The target was S-adenosylmethionine decarboxylase proenzyme from Pseudomonadota.

Target sequence: MPRDATQNDLAPPVASSATSQVNPHGIPGATPCSTPYATPGRHILADFRGVDAGLLADVAALERELVTAAQAAGAQVLSAHFHHFGAGAGVTGVVMLSESHISVHSWPEHQFAALDIFMCGAARPEQALERLRAALAPLTVRVTIVDRG

Starting nanobody, numbered sequentially along its chain: QVQLQESGGGLVQAGGSLRLSCAASGHTDSIYLVGWFRQAPGKEREFVGAIRLKYGRASYADSVKDRFTISRDNAKNTVYLEMNNLKPEDTAVYYCAAITLSSSAPFDGTGDLYWGQGTQVTVSS

This is the structural model for those sequences.
Amino acid sequence: MPRDATQNDLAPPVASSATSQVNPHGIPGATPCSTPYATPGRHILADFRGVDAGLLADVAALERELVTAAQAAGAQVLSAHFHHFGAGAGVTGVVMLSESHISVHSWPEHQFAALDIFMCGAARPEQALERLRAALAPLTVRVTIVDRG
Amino acid sequence: QVQLQESGGGLVQAGGSLRLSCAASGHTDSIYLVGWFRQAPGKEREFVGAIRLKYGRASYADSVKDRFTISRDNAKNTVYLEMNNLKPEDTAVYYCAAITLSSSAPFDGTGDLYWGQGTQVTVSS
């Protein structure tokens, strides 16, 4: 079993100065991620290893878990698009959010999933990561956090 | 805080069976993964298998895949390792380990996990 201890260059969260608006102009339910002067988003890249191969090939379960994780983070889901490569192969998918997105690409044959959690505004991408760790239950996780903007 | 207690180890003849238990106590609602490991004298600790509590899915090391089964009893906060067709090379101290939402460490014994104290399994020829 790999001894890939998750040690990353975690930066302190950059406080977003973006003002959330309850009802932005012309698009119901949309929440602005930033003003022209406050743009930082938080991008969590997570490598999940030792995930059950059957789960990584289950497109319905992965879509449900990504959508649920986004909602737990306080993000608003706009749409979701997932593709199953068939024949025991993996899944690639994206959940589009008012606050940006979550994506996954899975390799059941390597028990591996690459996750991309990008959120701005009041959303909490660390909460999405926590929920996905619990749902996918990887044996190890490697996390990189990048502030964007 | 989570505490783990293994039981069910002992001496068994080759070809025999044993069931180990890993009972969890304390703040058990945060546990989402329970693994089994073993360590033979003079060898490094070896992954045996793990069960994911949300979906009930287990995975196993290749060396035990056909012979060992991991199951759980959520009402008792207990995970089981059923070992069948035991071989002398299965002789080891068996440990359970649990990962909680507050853990960030991999399953490798570094202390970011909750570990049981171990139970000895000895398989004689």

All structures and outcomes came from computational prediction, and none was confirmed by experiment.

## Step 1: R52E

Binder R52, in CDR2, hydrogen-bonded to the backbone of target G50 and A137 and lay against V51, D52 and A137. The predicted interface for R52E was far worse than that of the running best, the starting design. No reliable pose emerged, probably because glutamate cannot replace arginine as a donor to backbone carbonyls.

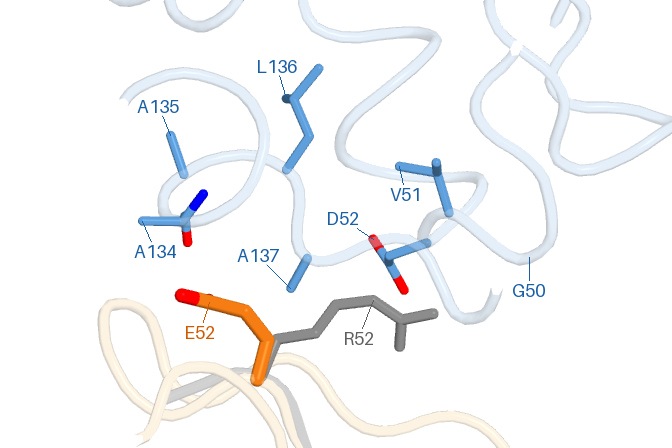
R52E is overlaid on the earlier pose near target G50, D52 and A137, with the old side chain gray, the new one orange and target residues blue. Throughout, dashed lines are the polar contacts of just the one model drawn; a bond that most other predictions lack is treated as absent in the text.

## Step 2: L33F and R57K

L33 in CDR1 touched target L139, and R57 in CDR2 formed a salt bridge with target D52. With L33F and R57K introduced, predicted affinity fell sharply. The binder could not be placed with confidence. Since lysine kept the charge, the bulkier phenylalanine was the likelier culprit, though neither change was tested alone.

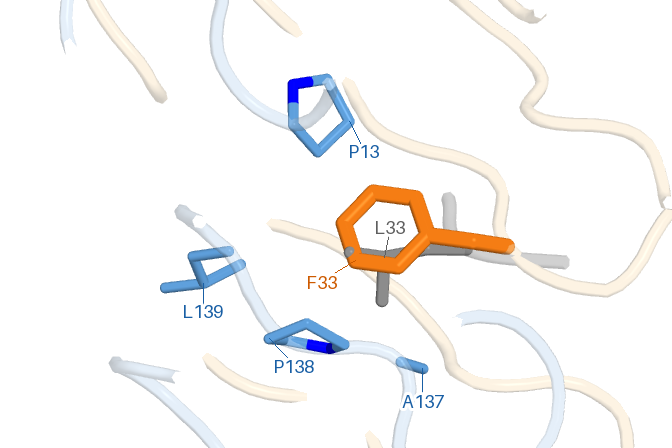
L33F is shown beside target A137, P138 and L139.

## Step 3: Y32W, R57I and S104Q

Y32 in CDR1 hydrogen-bonded to target R133 and rested on R133, A134 and A137. R57 paired with target D52, while S104 in CDR3 had no steady partner. Together, Y32W, R57I and S104Q seemed to hurt modelled binding badly. No convincing pose remained, perhaps because of tryptophan's bulk or the lost salt bridge.

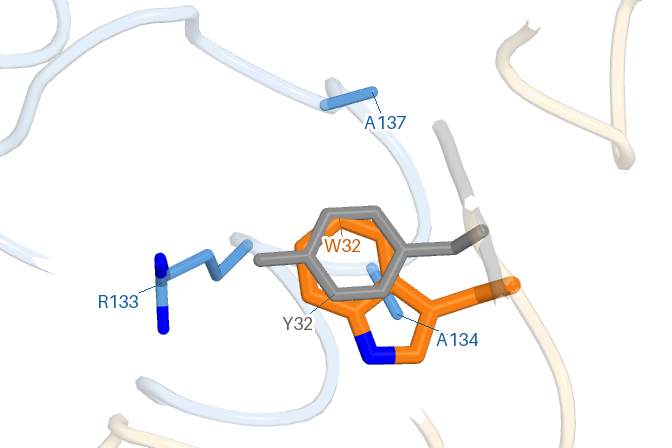
Y32W is shown with target R133, A134 and A137.

## Step 4: Y32I, A50V and R57N

Y32 bonded to target R133, A50 in CDR2 grazed target L139, and R57 paired with target D52. The predicted interface for Y32I, A50V and R57N was about equal to that of the running best, and the changes were not kept. In a shifted pose, I32 touched only target A134, V50 met target L139, and N57 hydrogen-bonded to target D52. Valine's added packing may have offset the loss of tyrosine.

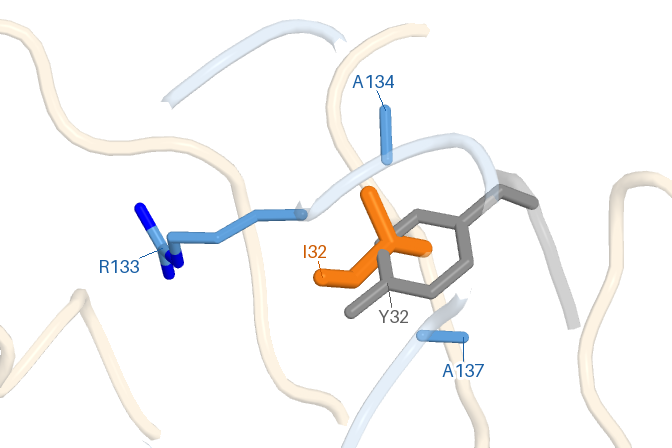
Y32I is shown with target R133, A134 and A137.

## Step 5: L101P

L101 in CDR3 lay against target E130 and A134. With L101P introduced, predicted affinity held steady, and the change was set aside. Proline retained only the E130 contact, suggesting that leucine's reach to A134 contributed little.

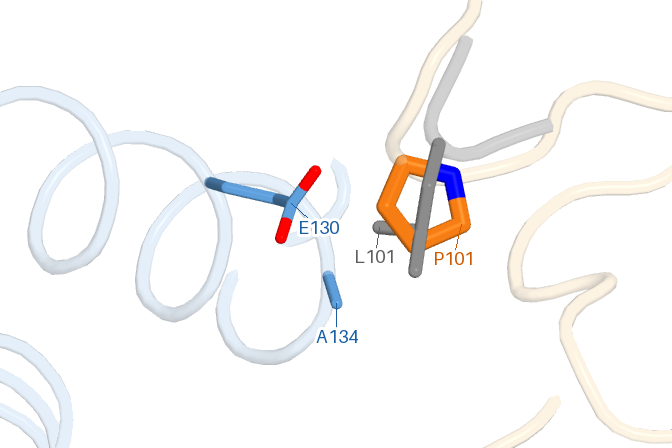
L101P is shown beside target E130 and A134.

## Step 6: R52D and S59P

Binder R52 bonded to the target backbone, whereas S59, also in CDR2, made no lasting contact. R52D with S59P appeared to weaken modelled binding greatly. No dependable pose formed. Aspartate probably lost arginine's hydrogen bonds and repelled target D52, and proline may have added strain.

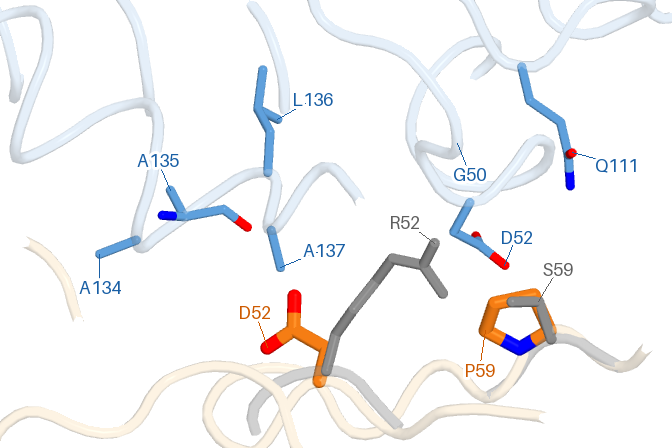
R52D and S59P are overlaid on the earlier pose near target G50, D52 and A137.

## Step 7: L33Y and S59V

L33 touched target L139, and S59 had no regular partner. The predicted interface for L33Y with S59V was far worse than that of the running best. The binder's placement became uncertain. This second failure with a ring at position 33 suggested limited room there, although S59V could have contributed.

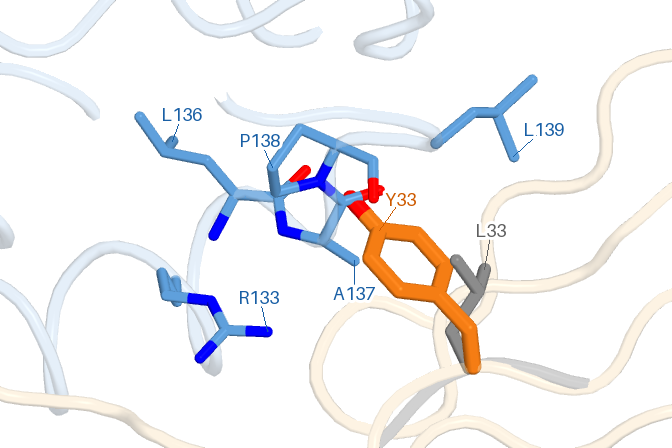
L33Y is overlaid on the earlier pose near target A137, P138 and L139.

## Step 8: Y32E, A58F and P106H

Y32 covered target R133, A134 and A137, while A58 in CDR2 and P106 in CDR3 made no steady contact. With Y32E, A58F and P106H introduced, predicted affinity dropped steeply. No reliable pose was found. Glutamate may have suited the two target alanines poorly, or the other changes may have distorted their loops.

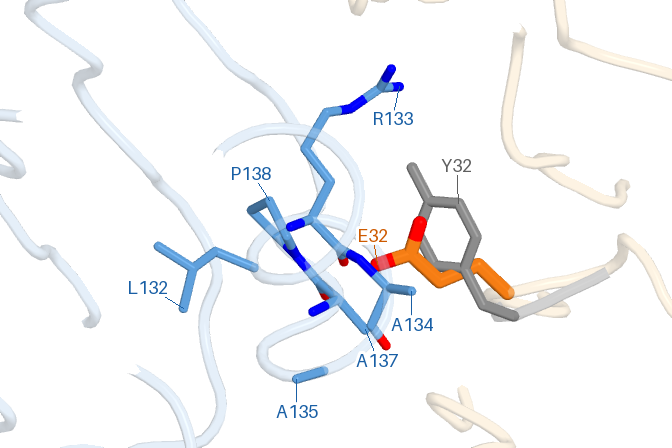
Y32E is overlaid on the earlier pose near target R133, A134 and A137.

## Step 9: R52S and A58G

Binder R52 reached the backbone of target G50 and A137, and A58 had no stable partner. R52S with A58G seemed to damage modelled binding severely. The pose was again unresolved. Serine is uncharged, so losing arginine's reach and hydrogen bonds explained all three replacements better than repulsion alone, though A58G was not separated out.

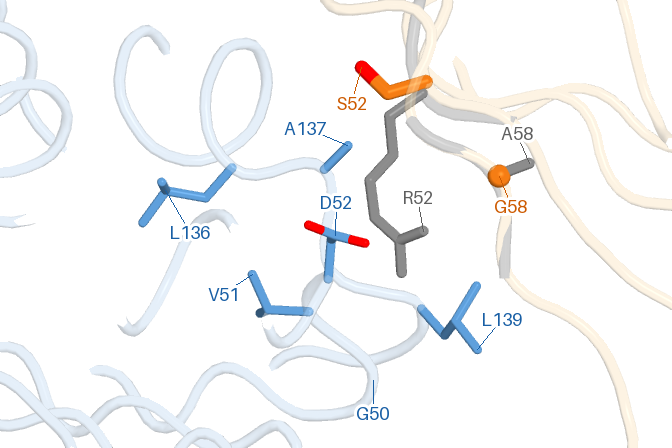
R52S and A58G are overlaid on the earlier pose near target G50, D52 and A137.

## Step 10: F107N and D108Y

Neither F107 nor D108, both in CDR3, touched the target consistently. The predicted interface for F107N with D108Y roughly matched that of the running best, which remained the starting design. The pose shifted and Y108 settled against target E126, V143 and I145, while N107 stayed unengaged. Added contact thus brought no net gain.

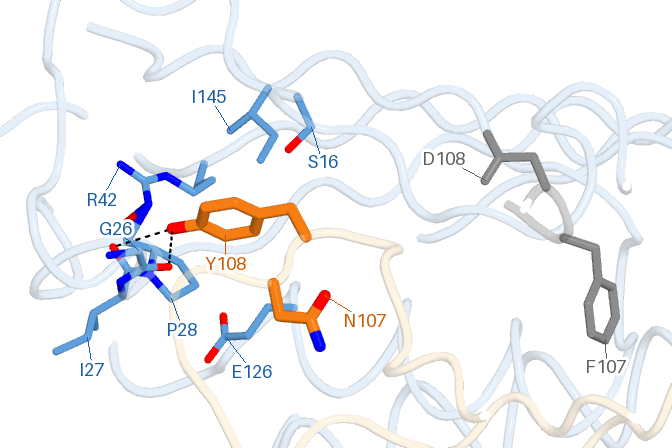
D108Y and F107N are shown near target R42, E126 and I145, with the old binder overlaid on the new pose.

## Step 11: I99R

I99 in CDR3 only brushed target R133. With I99R introduced, predicted affinity rose, and this design became the running best. The pose shifted, leaving R99 close to the likewise positive R133. That contact did not explain the gain, which may have come from the repositioning.

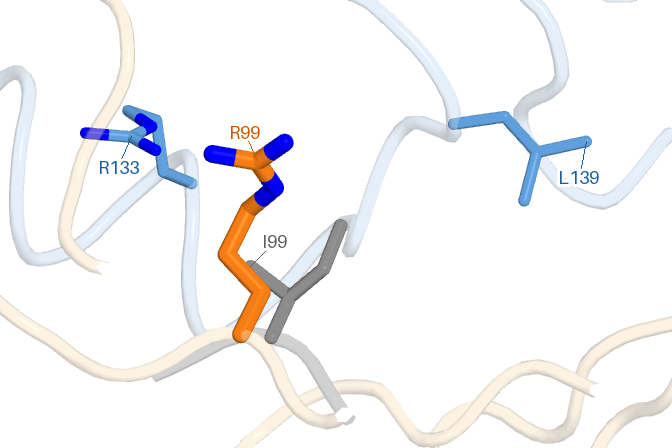
I99R is shown with target R133 and L139.

## Step 12: Y32M

Y32 still bonded to target R133 and rested on R133, A134 and A137. Y32M seemed to hurt modelled binding and was dropped. Methionine kept A134 and A137 but lost R133. As the pose moved, binder R99 and F107 gained hydrogen bonds to the target backbone, while L101 left target E130 and T110 left target R133. The new bonds apparently did not cover the losses.

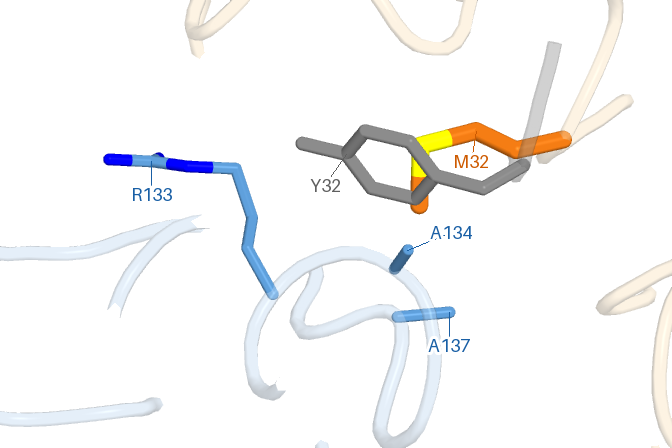
Y32M is shown with target R133, A134 and A137.

## Step 13: K54V and S104N

K54 in CDR2 formed a salt bridge with target E65, and S104 had no steady contact. The predicted interface for K54V with S104N was better than that of the running best, so both were carried forward with I99R. In the shifted pose, V54 lay on target A135 and N104 hydrogen-bonded to target R133. Binder Y55 leaned on target E65, and R99 bonded to the backbone of target P138 and L139, although L101 and T110 lost the same contacts as in step 12. Either valine's nonpolar fit or asparagine's hydrogen bond could have driven the gain.

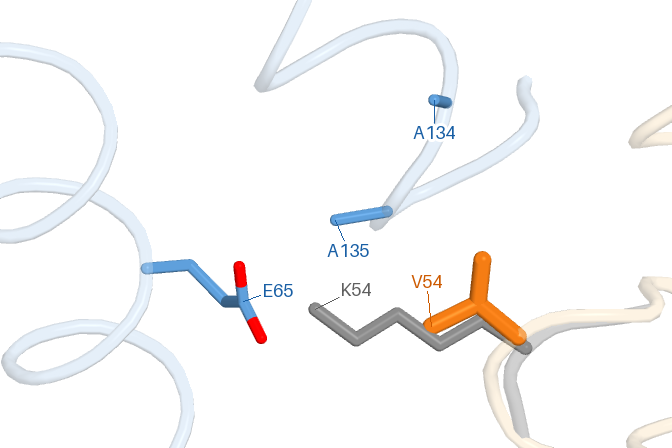
K54V is shown with target E65, A134 and A135.

## Step 14: A105G

A105 in CDR3 had no lasting contact with the target. With A105G introduced, predicted affinity stayed about level, and the running best stood. Glycine found no partner either, but the pose shifted. The backbone of binder T100 bonded to target R133 while R99 and N104 lost their hydrogen bonds, apparently an even trade.

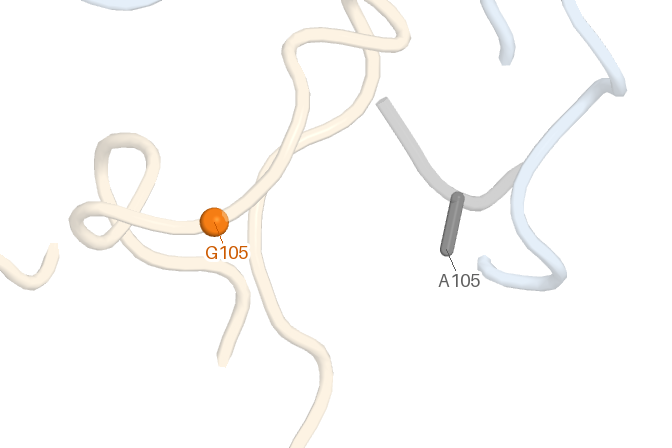
A105G is shown with the old binder overlaid on the new pose and no target residue near enough to draw.

## Step 15: Y32M

In the design now carrying K54V and S104N, Y32 still engaged target R133, A134 and A137. Here Y32M appeared to impair modelled binding greatly. Methionine lost R133 and merely skimmed the two alanines, and V54 came off target A135. The heavier penalty than in step 12 suggested that this pose depended more on tyrosine.

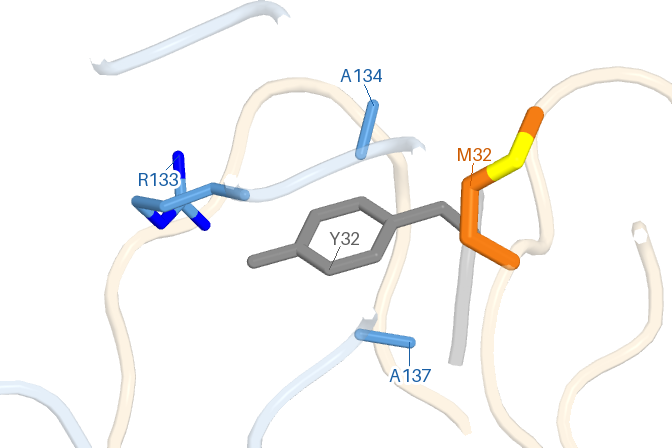
Y32M is shown beside target R133, A134 and A137.

## Step 16: Y32M, L101I and A105G

Y32 held the same patch, L101 touched target A134 and bonded through its backbone to target R133, and A105 was unengaged. The predicted interface for Y32M, L101I and A105G was far worse than that of the running best. No trustworthy pose emerged. Steps 14 and 15 pointed to Y32M as the likely cause, leaving the role of L101I unknown.

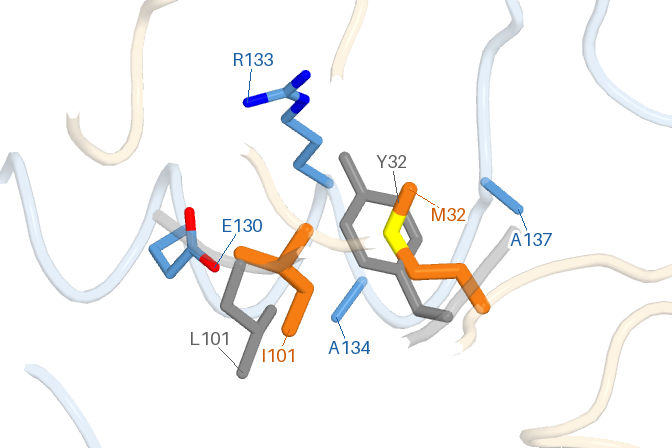
Y32M and L101I are shown with target E130, R133, A134 and A137.

## Step 17: R57Q, S102T and A105G

R57 formed its salt bridge with target D52, while S102 and A105 in CDR3 lacked steady contacts. With R57Q, S102T and A105G introduced, predicted affinity rose, and all three were kept. Q57 hydrogen-bonded to target D52, T102 bonded to target E130 through both backbone and side chain, and G105 stayed free. The pose shifted, bringing binder L33, T100 and L101 onto target L139, R133 and E130, respectively. Framework F47 left target L139, and R99 moved away from target R133 and P138. The E130 bonds and reduced repulsion plausibly helped, but no single change could be credited.

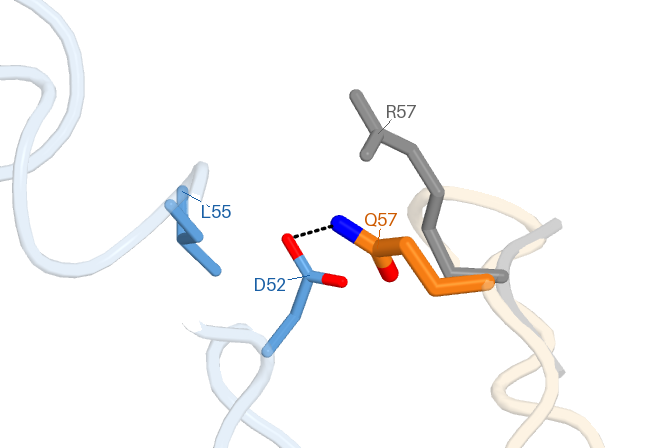
R57Q is shown near target D52 and L55, with the old binder overlaid on the new pose.

## What the predictions favored

The best design came from step 17. It carried K54V, R57Q, I99R, S102T, S104N and A105G, and was predicted to bind far better than the start, in a confidently modelled pose.

Final sequence: QVQLQESGGGLVQAGGSLRLSCAASGHTDSIYLVGWFRQAPGKEREFVGAIRLVYGQASYADSVKDRFTISRDNAKNTVYLEMNNLKPEDTAVYYCAARTLTSNGPFDGTGDLYWGQGTQVTVSS

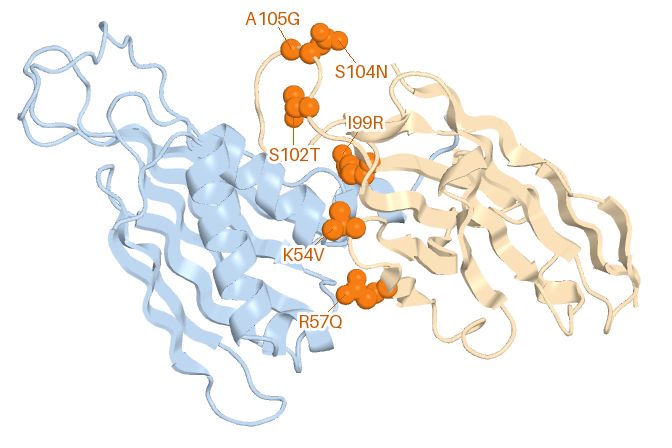
The whole final complex is shown with the target pale blue, the binder pale orange and the changed side chains as orange spheres.

The predictions favored two binder anchors: arginine at 52, donating hydrogen bonds to the backbone of target G50 and A137, and tyrosine at 32, bonding to target R133 while covering A134 and A137. Around them, they favored modest aliphatic side chains at 33 and 54 against target L139 and A135, tyrosine at 55 against target L55 and E65, and a hydrogen-bond donor at 57 for target D52, where a neutral amide sufficed.

In CDR3, arginine at 99 was preferred to isoleucine for unclear reasons. The favored loop followed the target helix, with L101 and the hydroxyl-bearing T102 on target E130, the T100 and G109 backbones bonded to target R133, and aromatic F107 against target E126, L129, E130 and I145.

The predictions argued against acidic or small residues at binder position 52 and, less certainly, aromatic rings at 33. They also disfavored replacing Y32, which was tolerated only as isoleucine alongside A50V and R57N.